# Designing a nanobody against an M15A peptidase domain, step by step

The target is a peptidase M15A C-terminal domain-containing protein from Eubacteriales. The binder is a nanobody, a single antibody domain that usually grips its target with three loops, CDR1 to CDR3. Residue numbers simply count along each chain, so they do not follow antibody numbering schemes.

Target sequence: MYQVTKNFNLSDNFKIGEFACHDSKKSVVVDRHLVKKLEELRTACGNKSITITSGYRSKEYNDALIKKGLKASPKSNHMLGCAADIKISGMKPEEVAKKAIEVGFRGIGVYDTFTHVDVRYELVNGVQRAYDYWDMRK

Starting nanobody: QVQLVESGGGLVQPGGRLRLSCAASGFDIRKVLIQWYRQSPGTERELVAAIIIAIDYIDYGDSVKGRFTISRDNAKTTVYLEMNSLKPEDTATYYCSARINRRQYWGRGTQVTVSS

Here is the predicted structure of the unmutated complex.
Amino acid sequence: MYQVTKNFNLSDNFKIGEFACHDSKKSVVVDRHLVKKLEELRTACGNKSITITSGYRSKEYNDALIKKGLKASPKSNHMLGCAADIKISGMKPEEVAKKAIEVGFRGIGVYDTFTHVDVRYELVNGVQRAYDYWDMRK
Amino acid sequence: QVQLVESGGGLVQPGGRLRLSCAASGFDIRKVLIQWYRQSPGTERELVAAIIIAIDYIDYGDSVKGRFTISRDNAKTTVYLEMNSLKPEDTATYYCSARINRRQYWGRGTQVTVSS
Repeated sequence: MYQVTKNFNLSDNFKIGEFACHDSKKSVVVDRHLVKKLEELRTACGNKSITITSGYRSKEYNDALIKKGLKASPKSNHMLGCAADIKISGMKPEEVAKKAIEVGFRGIGVYDTFTHVDVRYELVNGVQRAYDYWDMRK
Repeated sequence: QVQLVESGGGLVQPGGRLRLSCAASGFDIRKVLIQWYRQSPGTERELVAAIIIAIDYIDYGDSVKGRFTISRDNAKTTVYLEMNSLKPEDTATYYCSARINRRQYWGRGTQVTVSS
């Protein structure tokens, strides 16, 4: 039996339930900076609708994706609540990636049908690193 | 095997220009973040310019905006840094860098000296 989780607003345009793990438990961890950057991205894209296709992943769920041969990392920022896979209405994944870099996401992955974005606070000698970018399209 | 080879550094007068080249091999430079960094003795490396060819993304450090231009050749195997209106404070070792699978790869660097 599942606990009914209140689907409250995290921000003007995002509710906590959009970030829940896609397992039966629907557990959720969401970093507030991820939500803030997603709002900035929405604004930069002309307030187009953003669909979160994958948010938080529990360790168990992420391991199951790897076991099925799907493109998931065992050190995924999805397991920290710092990442989201997204689609933006009317935009190609590479166009979303360009906007995401411009608004200050630090991890950006381009896939065939979605864009991975994450917030990470990686410092080298007190200075934040620029970007992690990867392209997984076929 | 990932390789990055910088060239084009040298001695130039203030107000002069140089073009640095970064020849890349062992990976597809169109699909990764390529950056130019610079470092003077006793300082930390400073981001100068960045490019992601596949998505037409370019960015510059504040101190070089309007003076430096990052670009690539038609074969997309070499990235350039065109440096105009050079100042003594641009004196540094310039490094080409690639970020691949969350690892940073560096070239050996090329020296740029701006002096009268």

The site combines a helical stretch (Glu94, Ala97, Lys98, Ile101), a strand (Asp132 to Asp135) and nearby loops. It is rich in aromatic rings and carries both acidic and basic groups. In the starting pose, the binder's CDR1 places Lys31 against target Asp135 and Leu33 against target Tyr131. From CDR2, Ile52 meets Tyr133, Ile55 lies along the helix, Asp56 makes a backbone hydrogen bond to Lys98, and Tyr57 covers Ile101 and Tyr131. In CDR3, Arg99 forms a salt bridge with Asp132, though target Arg120 and Arg129 are close by.

Nothing here was tested in the laboratory: the structures and the effects on binding are all computed. Each step changes the best design so far, called the template.

## Step 1: L33I/D56E/D59W

This triple mutation altered one CDR1 residue and two in CDR2. Leu33 rested on target Tyr131, Asp56 held Lys98 through its backbone, and Asp59 made only slight contact with Tyr131. The result was a poorer predicted binder, so the template stayed unchanged. Ile33 and Trp59 both lay against Tyr131, but Glu56 kept only a faint contact with Lys98, Ile55 lost Tyr133, and the whole pose moved. The lost contacts may have outweighed the added aromatic surface, but the three mutations cannot be separated.

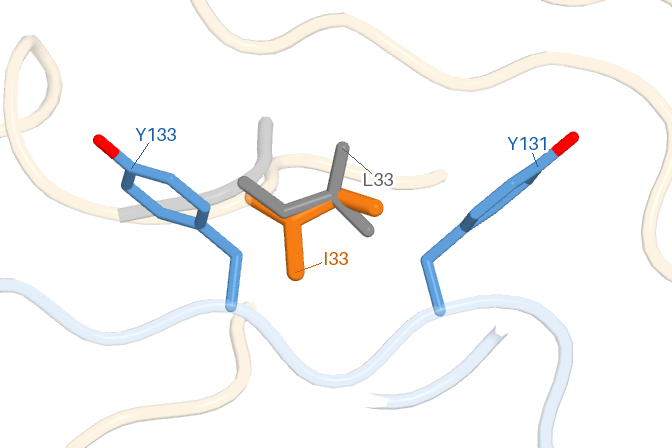
Close-up of L33I near target residues Tyr131 and Tyr133, with the old side chain in gray, the new one in orange and the target's residues in blue. The close-ups each come from a single predicted structure, whose polar contacts are dashed; the text goes by what most predictions agree on, which may be fewer bonds.

## Step 2: K31R/I55L/R103E

Here one residue changed in each CDR. Lys31 lay against target Asp135, Ile55 touched Glu94, Ala97, Lys98 and Tyr133, and Arg103 had no lasting contact. The modelled interface improved, and all three mutations were carried forward. Arg31 gained a salt bridge with Asp135, and its side chain hydrogen-bonded to the backbone of target Arg137. Leu55 stayed on Glu94, Ala97 and Tyr133 and added a backbone hydrogen bond to Lys98, while Glu103 still touched nothing steadily. Arginine's extra interactions are a plausible source of the gain, but the step does not isolate them.

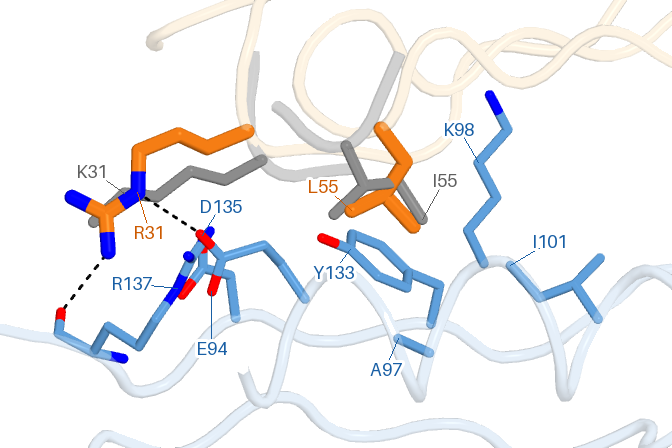
Close-up of I55L and K31R with target residues Glu94, Ala97, Lys98, Ile101, Tyr133, Asp135 and Arg137.

## Step 3: L33F

Leu33, in CDR1, sat against target Tyr131. Exchanging it for phenylalanine was predicted to impair binding, and leucine stayed. Phe33 actually touched more, reaching both Tyr131 and Tyr133, and the binder's Arg99 also settled against Asp132. The contacts therefore do not explain the loss; the larger ring may simply fit less comfortably.

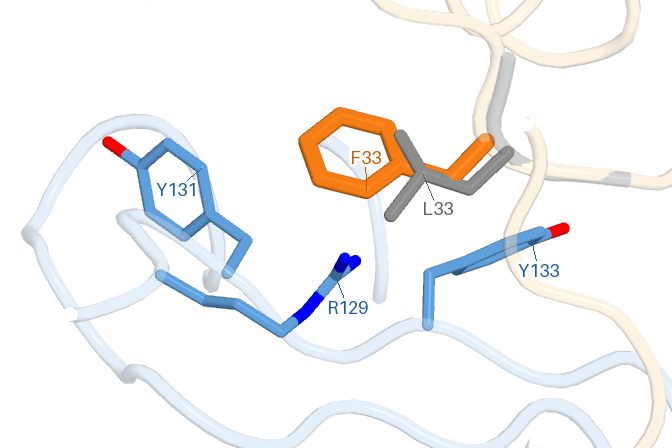
Close-up of L33F with target residues Arg129, Tyr131 and Tyr133.

## Step 4: L55F

In the template, Leu55 of CDR2 covered target Glu94, Ala97 and Tyr133, with its backbone hydrogen-bonded to Lys98. With phenylalanine there, the modelled interaction got weaker, and the mutation was dropped. Phe55 reached Ile101 and lay against Lys98 but lost Ala97, and the backbone hydrogen bonds from residues 55 and 56 to Lys98 both disappeared. The bulkier ring probably disturbed how this loop met the helix.

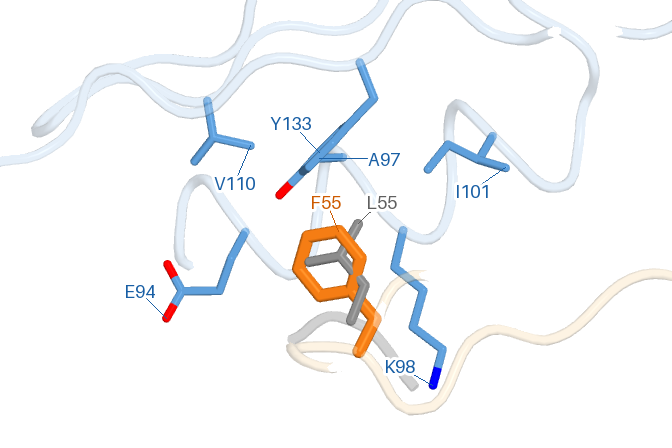
Close-up of L55F with target residues Glu94, Ala97, Lys98, Ile101, Val110 and Tyr133.

## Step 5: R31S

Arg31 held target Asp135 through a salt bridge and the backbone of Arg137 through a hydrogen bond. Serine made a poorer predicted binder, so Arg31 remained. Ser31 had only slight contact with Tyr133 and Asp135, and the binder's Arg102 came away from Asp132. Serine is short and uncharged, so it likely could not replace what arginine supplied.

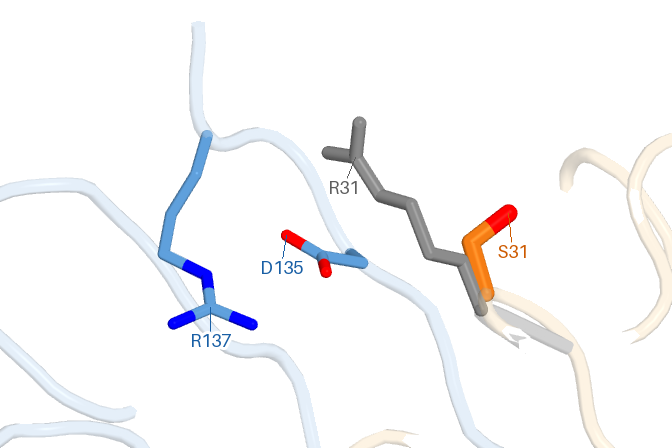
Close-up of R31S with target residues Asp135 and Arg137.

## Step 6: R102K

Arg102, in CDR3, leaned on target Asp132 and Trp134 while sitting near the like-charged Arg120. Swapping it for lysine left predicted binding about the same, and the template kept arginine. Lys102 held on to Trp134 but no longer lay against Asp132; it also moved out of Arg120's neighborhood. Both side chains are long and positively charged, which may be why the exchange mattered so little.

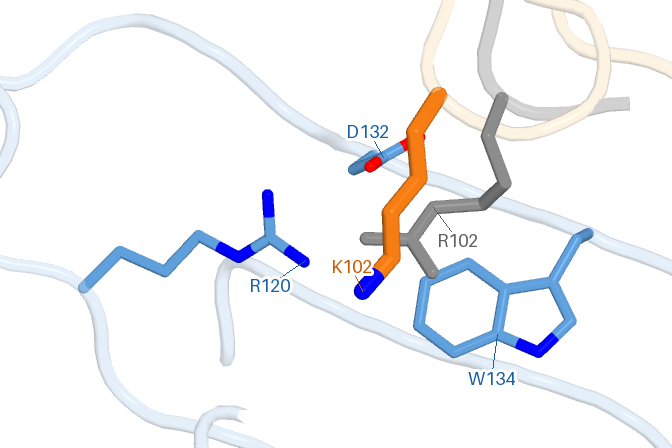
Close-up of R102K with target residues Arg120, Asp132 and Trp134.

## Step 7: N101K

Asn101, also in CDR3, had no lasting contact with the target. Its replacement by lysine was predicted to improve binding, and N101K joined the template. Lys101 now lay against target Met136, and Arg99 gained contact with Asp132. There were losses too: Leu55 left Glu94, Asp56 gave up its backbone hydrogen bond to Lys98, and Arg102 left Asp132. A likely reason for the net gain is that lysine's long hydrocarbon stretch suits methionine's greasy side chain.

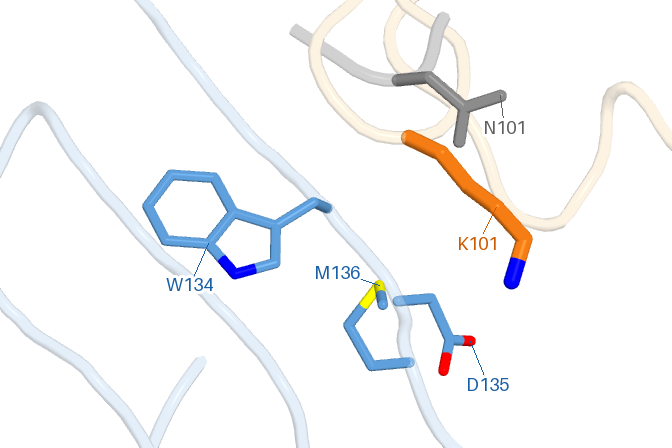
Close-up of N101K with target residues Trp134, Asp135 and Met136.

## Step 8: I52R

Ile52, in CDR2, rested on target Tyr133. Putting arginine in its place made the modelled interface deteriorate badly, and isoleucine was retained. The model could not place this variant reliably, so there are no new contacts to interpret. A long, charged side chain is probably a poor substitute for a compact greasy one against that tyrosine.

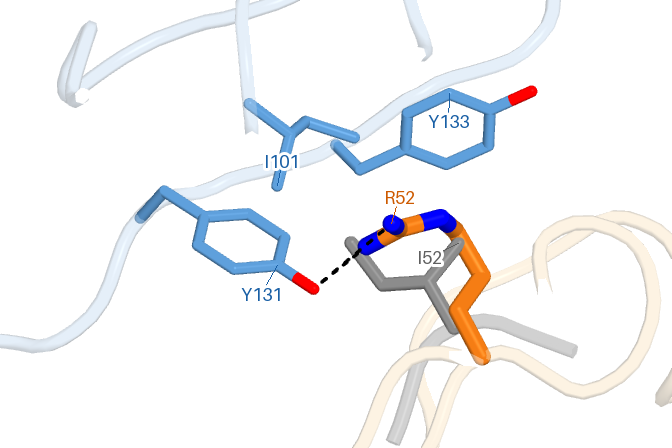
Close-up of I52R with target residues Ile101, Tyr131 and Tyr133.

## Step 9: R31Y/R99E/K101F

This step replaced three positively charged binder residues at once. Arg31 paired with target Asp135 and the backbone of Arg137, Arg99 formed a salt bridge with Asp132, and Lys101 covered Met136. The triple mutant was a far poorer predicted binder, and none of it was kept. Again the pose was too uncertain to read contacts from. Removing positive charge opposite two aspartates is a reasonable suspect, but no single mutation can be blamed.

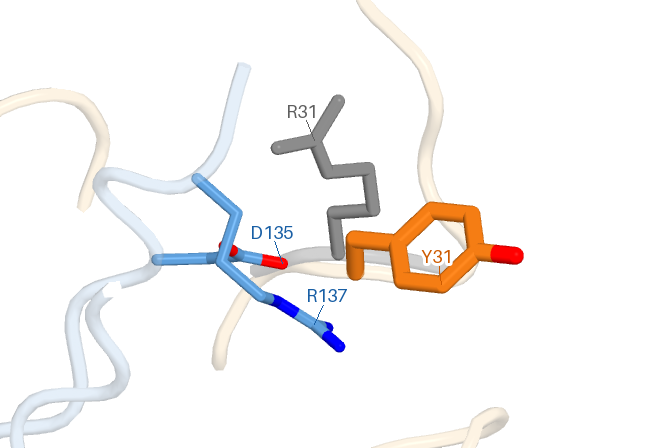
Close-up of R31Y, laid onto the earlier design's pose, with target residues Asp135 and Arg137.

## Step 10: L55D/D56Q/R99K

By now Leu55 covered target Ala97, Lys98 and Tyr133, Asp56 formed a salt bridge with Lys98, and Arg99 did the same with Asp132. Changing all three was predicted to impair binding severely, and the template stood. Lys99 preserved the salt bridge to Asp132, but Asp55 only grazed Ile101 and Tyr133, and Gln56 had no steady contact. Losing the greasy contact and the Lys98 salt bridge together may account for the drop, in shares that cannot be assigned.

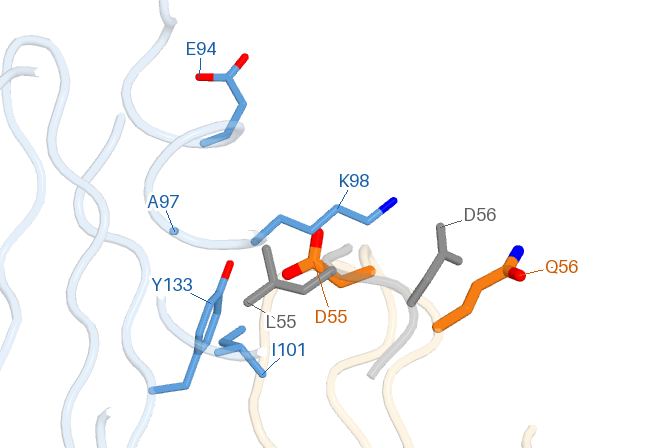
Close-up of L55D and D56Q with target residues Glu94, Ala97, Lys98, Ile101 and Tyr133.

## Step 11: V32W/L33H/L55E

Val32 made slight contact with target Tyr133, Leu33 lay on Tyr131, and Leu55 covered Ala97, Lys98 and Tyr133. With all three replaced, the modelled interaction became much weaker, and the mutations were discarded. The new residues did find partners: Trp32 met Asp135, His33 met Tyr133, and Glu55 formed salt bridges with Lys98 and Arg137. Yet the pose shifted and Arg99 lost its packing against Asp132. The new salt bridges evidently did not compensate in the model, though the combination hides which change cost most.

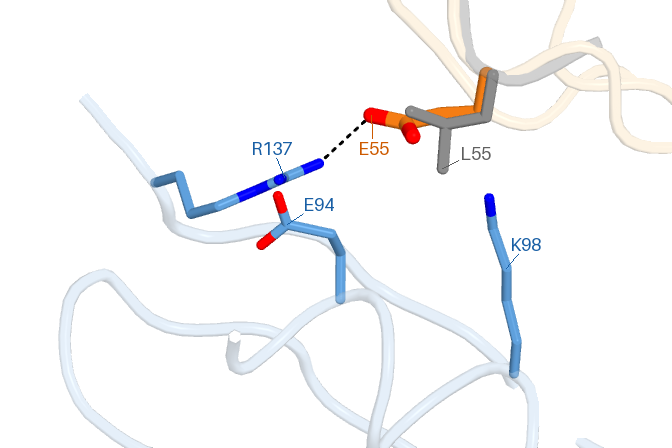
Close-up of L55E, with the old binder laid onto the new pose, and target residues Glu94, Lys98 and Arg137.

## Step 12: R31F

Arg31 still held target Asp135 and the backbone of Arg137. Phenylalanine gave a far poorer predicted binder, so arginine stayed. Phe31 turned to target Lys138 instead, while Leu55 regained Glu94 and a backbone hydrogen bond to Lys98. An uncharged ring cannot form the salt bridge to Asp135, which probably explains much of the loss.

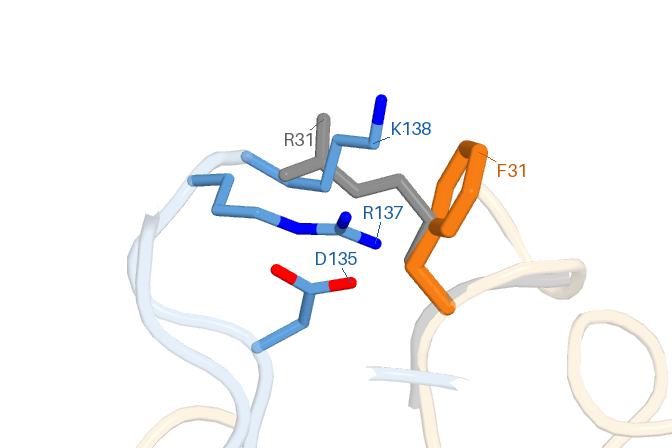
Close-up of R31F with target residues Asp135, Arg137 and Lys138.

## Step 13: R31H

The same arginine, with the same partners, was next exchanged for histidine. Predicted binding fell sharply, and the mutation was not adopted. His31 kept a hydrogen bond to target Asp135 but lost the salt bridge and the link to Arg137; the pose also shifted, and Leu55 left Ala97. Histidine is shorter and often uncharged, so it was likely only a partial stand-in.

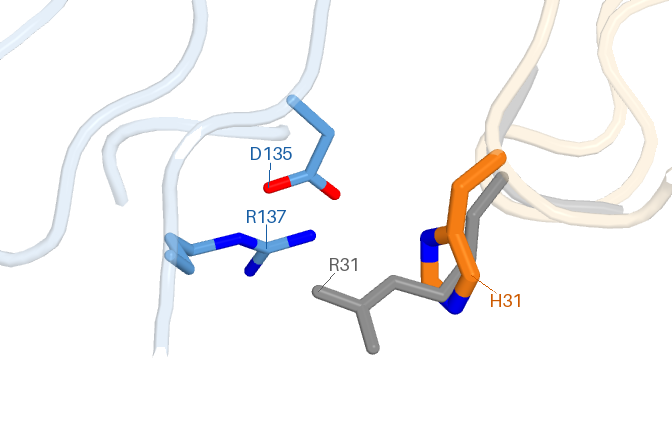
Close-up of R31H with target residues Asp135 and Arg137.

## Step 14: L55I

Leu55 touched target Ala97, Lys98 and Tyr133. Isoleucine, the residue found here in the starting design, was predicted to impair binding in the current template, so leucine remained. Ile55 contacted Glu94 and Lys98 but lost Ala97 and Tyr133, and Arg99 lost its packing against Asp132. The two side chains are equally greasy, so their different branching is the likely cause.

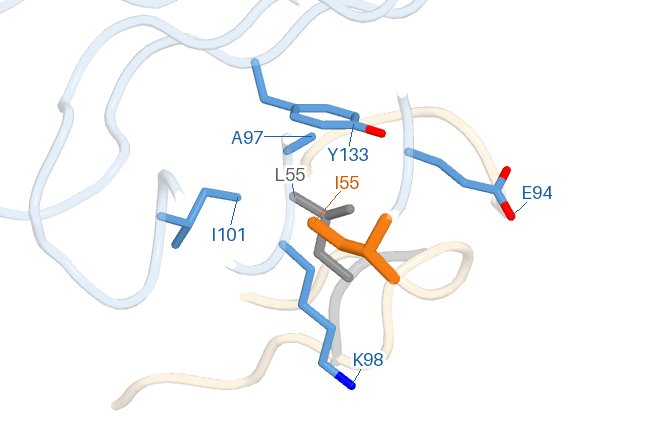
Close-up of L55I with target residues Glu94, Ala97, Lys98, Ile101 and Tyr133.

## Step 15: D59E

Asp59, at the end of CDR2, made slight contact with target Tyr131. Lengthening it to glutamate made a poorer predicted binder, and aspartate was kept. Glu59 touched Tyr131 just as lightly, but the pose shifted: Leu33 gained Tyr133, while Leu55 traded Ala97 for Glu94. These contacts do not clearly explain the result; the charge is unchanged, so the extra length may be at fault.

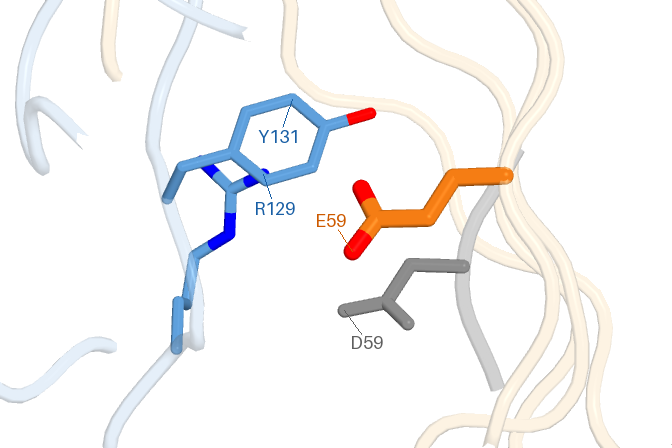
Close-up of D59E with target residues Arg129 and Tyr131.

## Step 16: R31Q

Glutamine is polar and fairly long but carries no charge, which made it an informative replacement for Arg31 and its salt bridge to target Asp135. The modelled interface deteriorated greatly, and arginine stayed. Gln31 made only slight contact with Tyr133 and Asp135. Polarity without positive charge was apparently not enough.

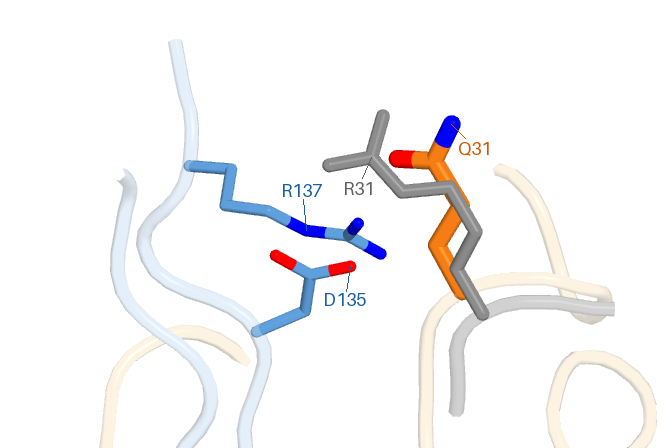
Close-up of R31Q with target residues Asp135 and Arg137.

## Step 17: Y57F

Tyr57, in CDR2, lay against target Ile101 and Tyr131. Removing its hydroxyl group, which is all this mutation does, was predicted to improve binding, and Phe57 entered the template. It covered the same two residues, so the contacts alone do not explain the gain. Perhaps the hydroxyl was costly to bury without a partner.

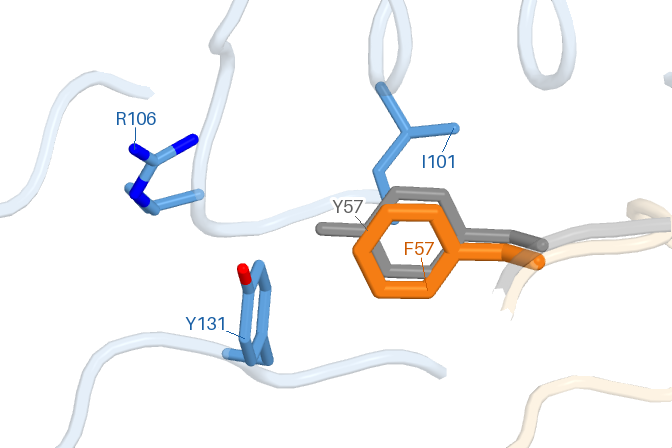
Close-up of Y57F with target residues Ile101, Arg106 and Tyr131.

## The final design

The best design combines K31R, I55L, Y57F, N101K and R103E. It is a far better predicted binder than the starting nanobody, and the model is confident in its pose.

Final nanobody: QVQLVESGGGLVQPGGRLRLSCAASGFDIRRVLIQWYRQSPGTERELVAAIIIALDFIDYGDSVKGRFTISRDNAKTTVYLEMNSLKPEDTATYYCSARIKREQYWGRGTQVTVSS

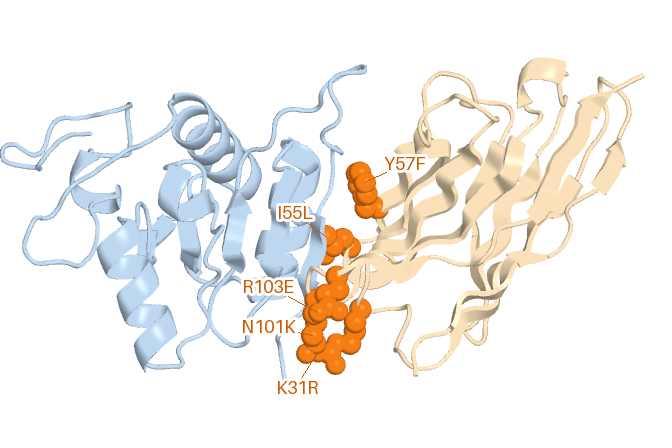
The whole final complex, with the target in pale blue, the binder in pale orange and the side chains that differ from the start as orange spheres.

## What this target wants from a binder

The predictions favor positive charge facing the target's acidic strand. Position 31 is the clearest case: arginine pairs with Asp135, and serine, glutamine, histidine and phenylalanine each did worse alone. Arg99 plays a similar role at Asp132, though its replacements were tried only in combinations. Position 102 accepts arginine or lysine about equally, and lysine at 101 suits Met136.

CDR2 and its neighbors call for greasy side chains of the right shape. Leucine is favored at 55, where isoleucine and phenylalanine both lost ground alone, and at 33, where phenylalanine did. Ile52 should not become arginine, and phenylalanine beats tyrosine at 57. Asp56 appears useful opposite Lys98, but it was never tested alone; at 59, aspartate is preferred to glutamate. The benefit of Glu103 is unproven, since it arrived with two other mutations and touches nothing steadily.

What to avoid, then, is losing the charge at 31, placing a charge at 52, or judging a mutation by its contacts alone: several variants gained contacts and still scored as poorer predicted binders.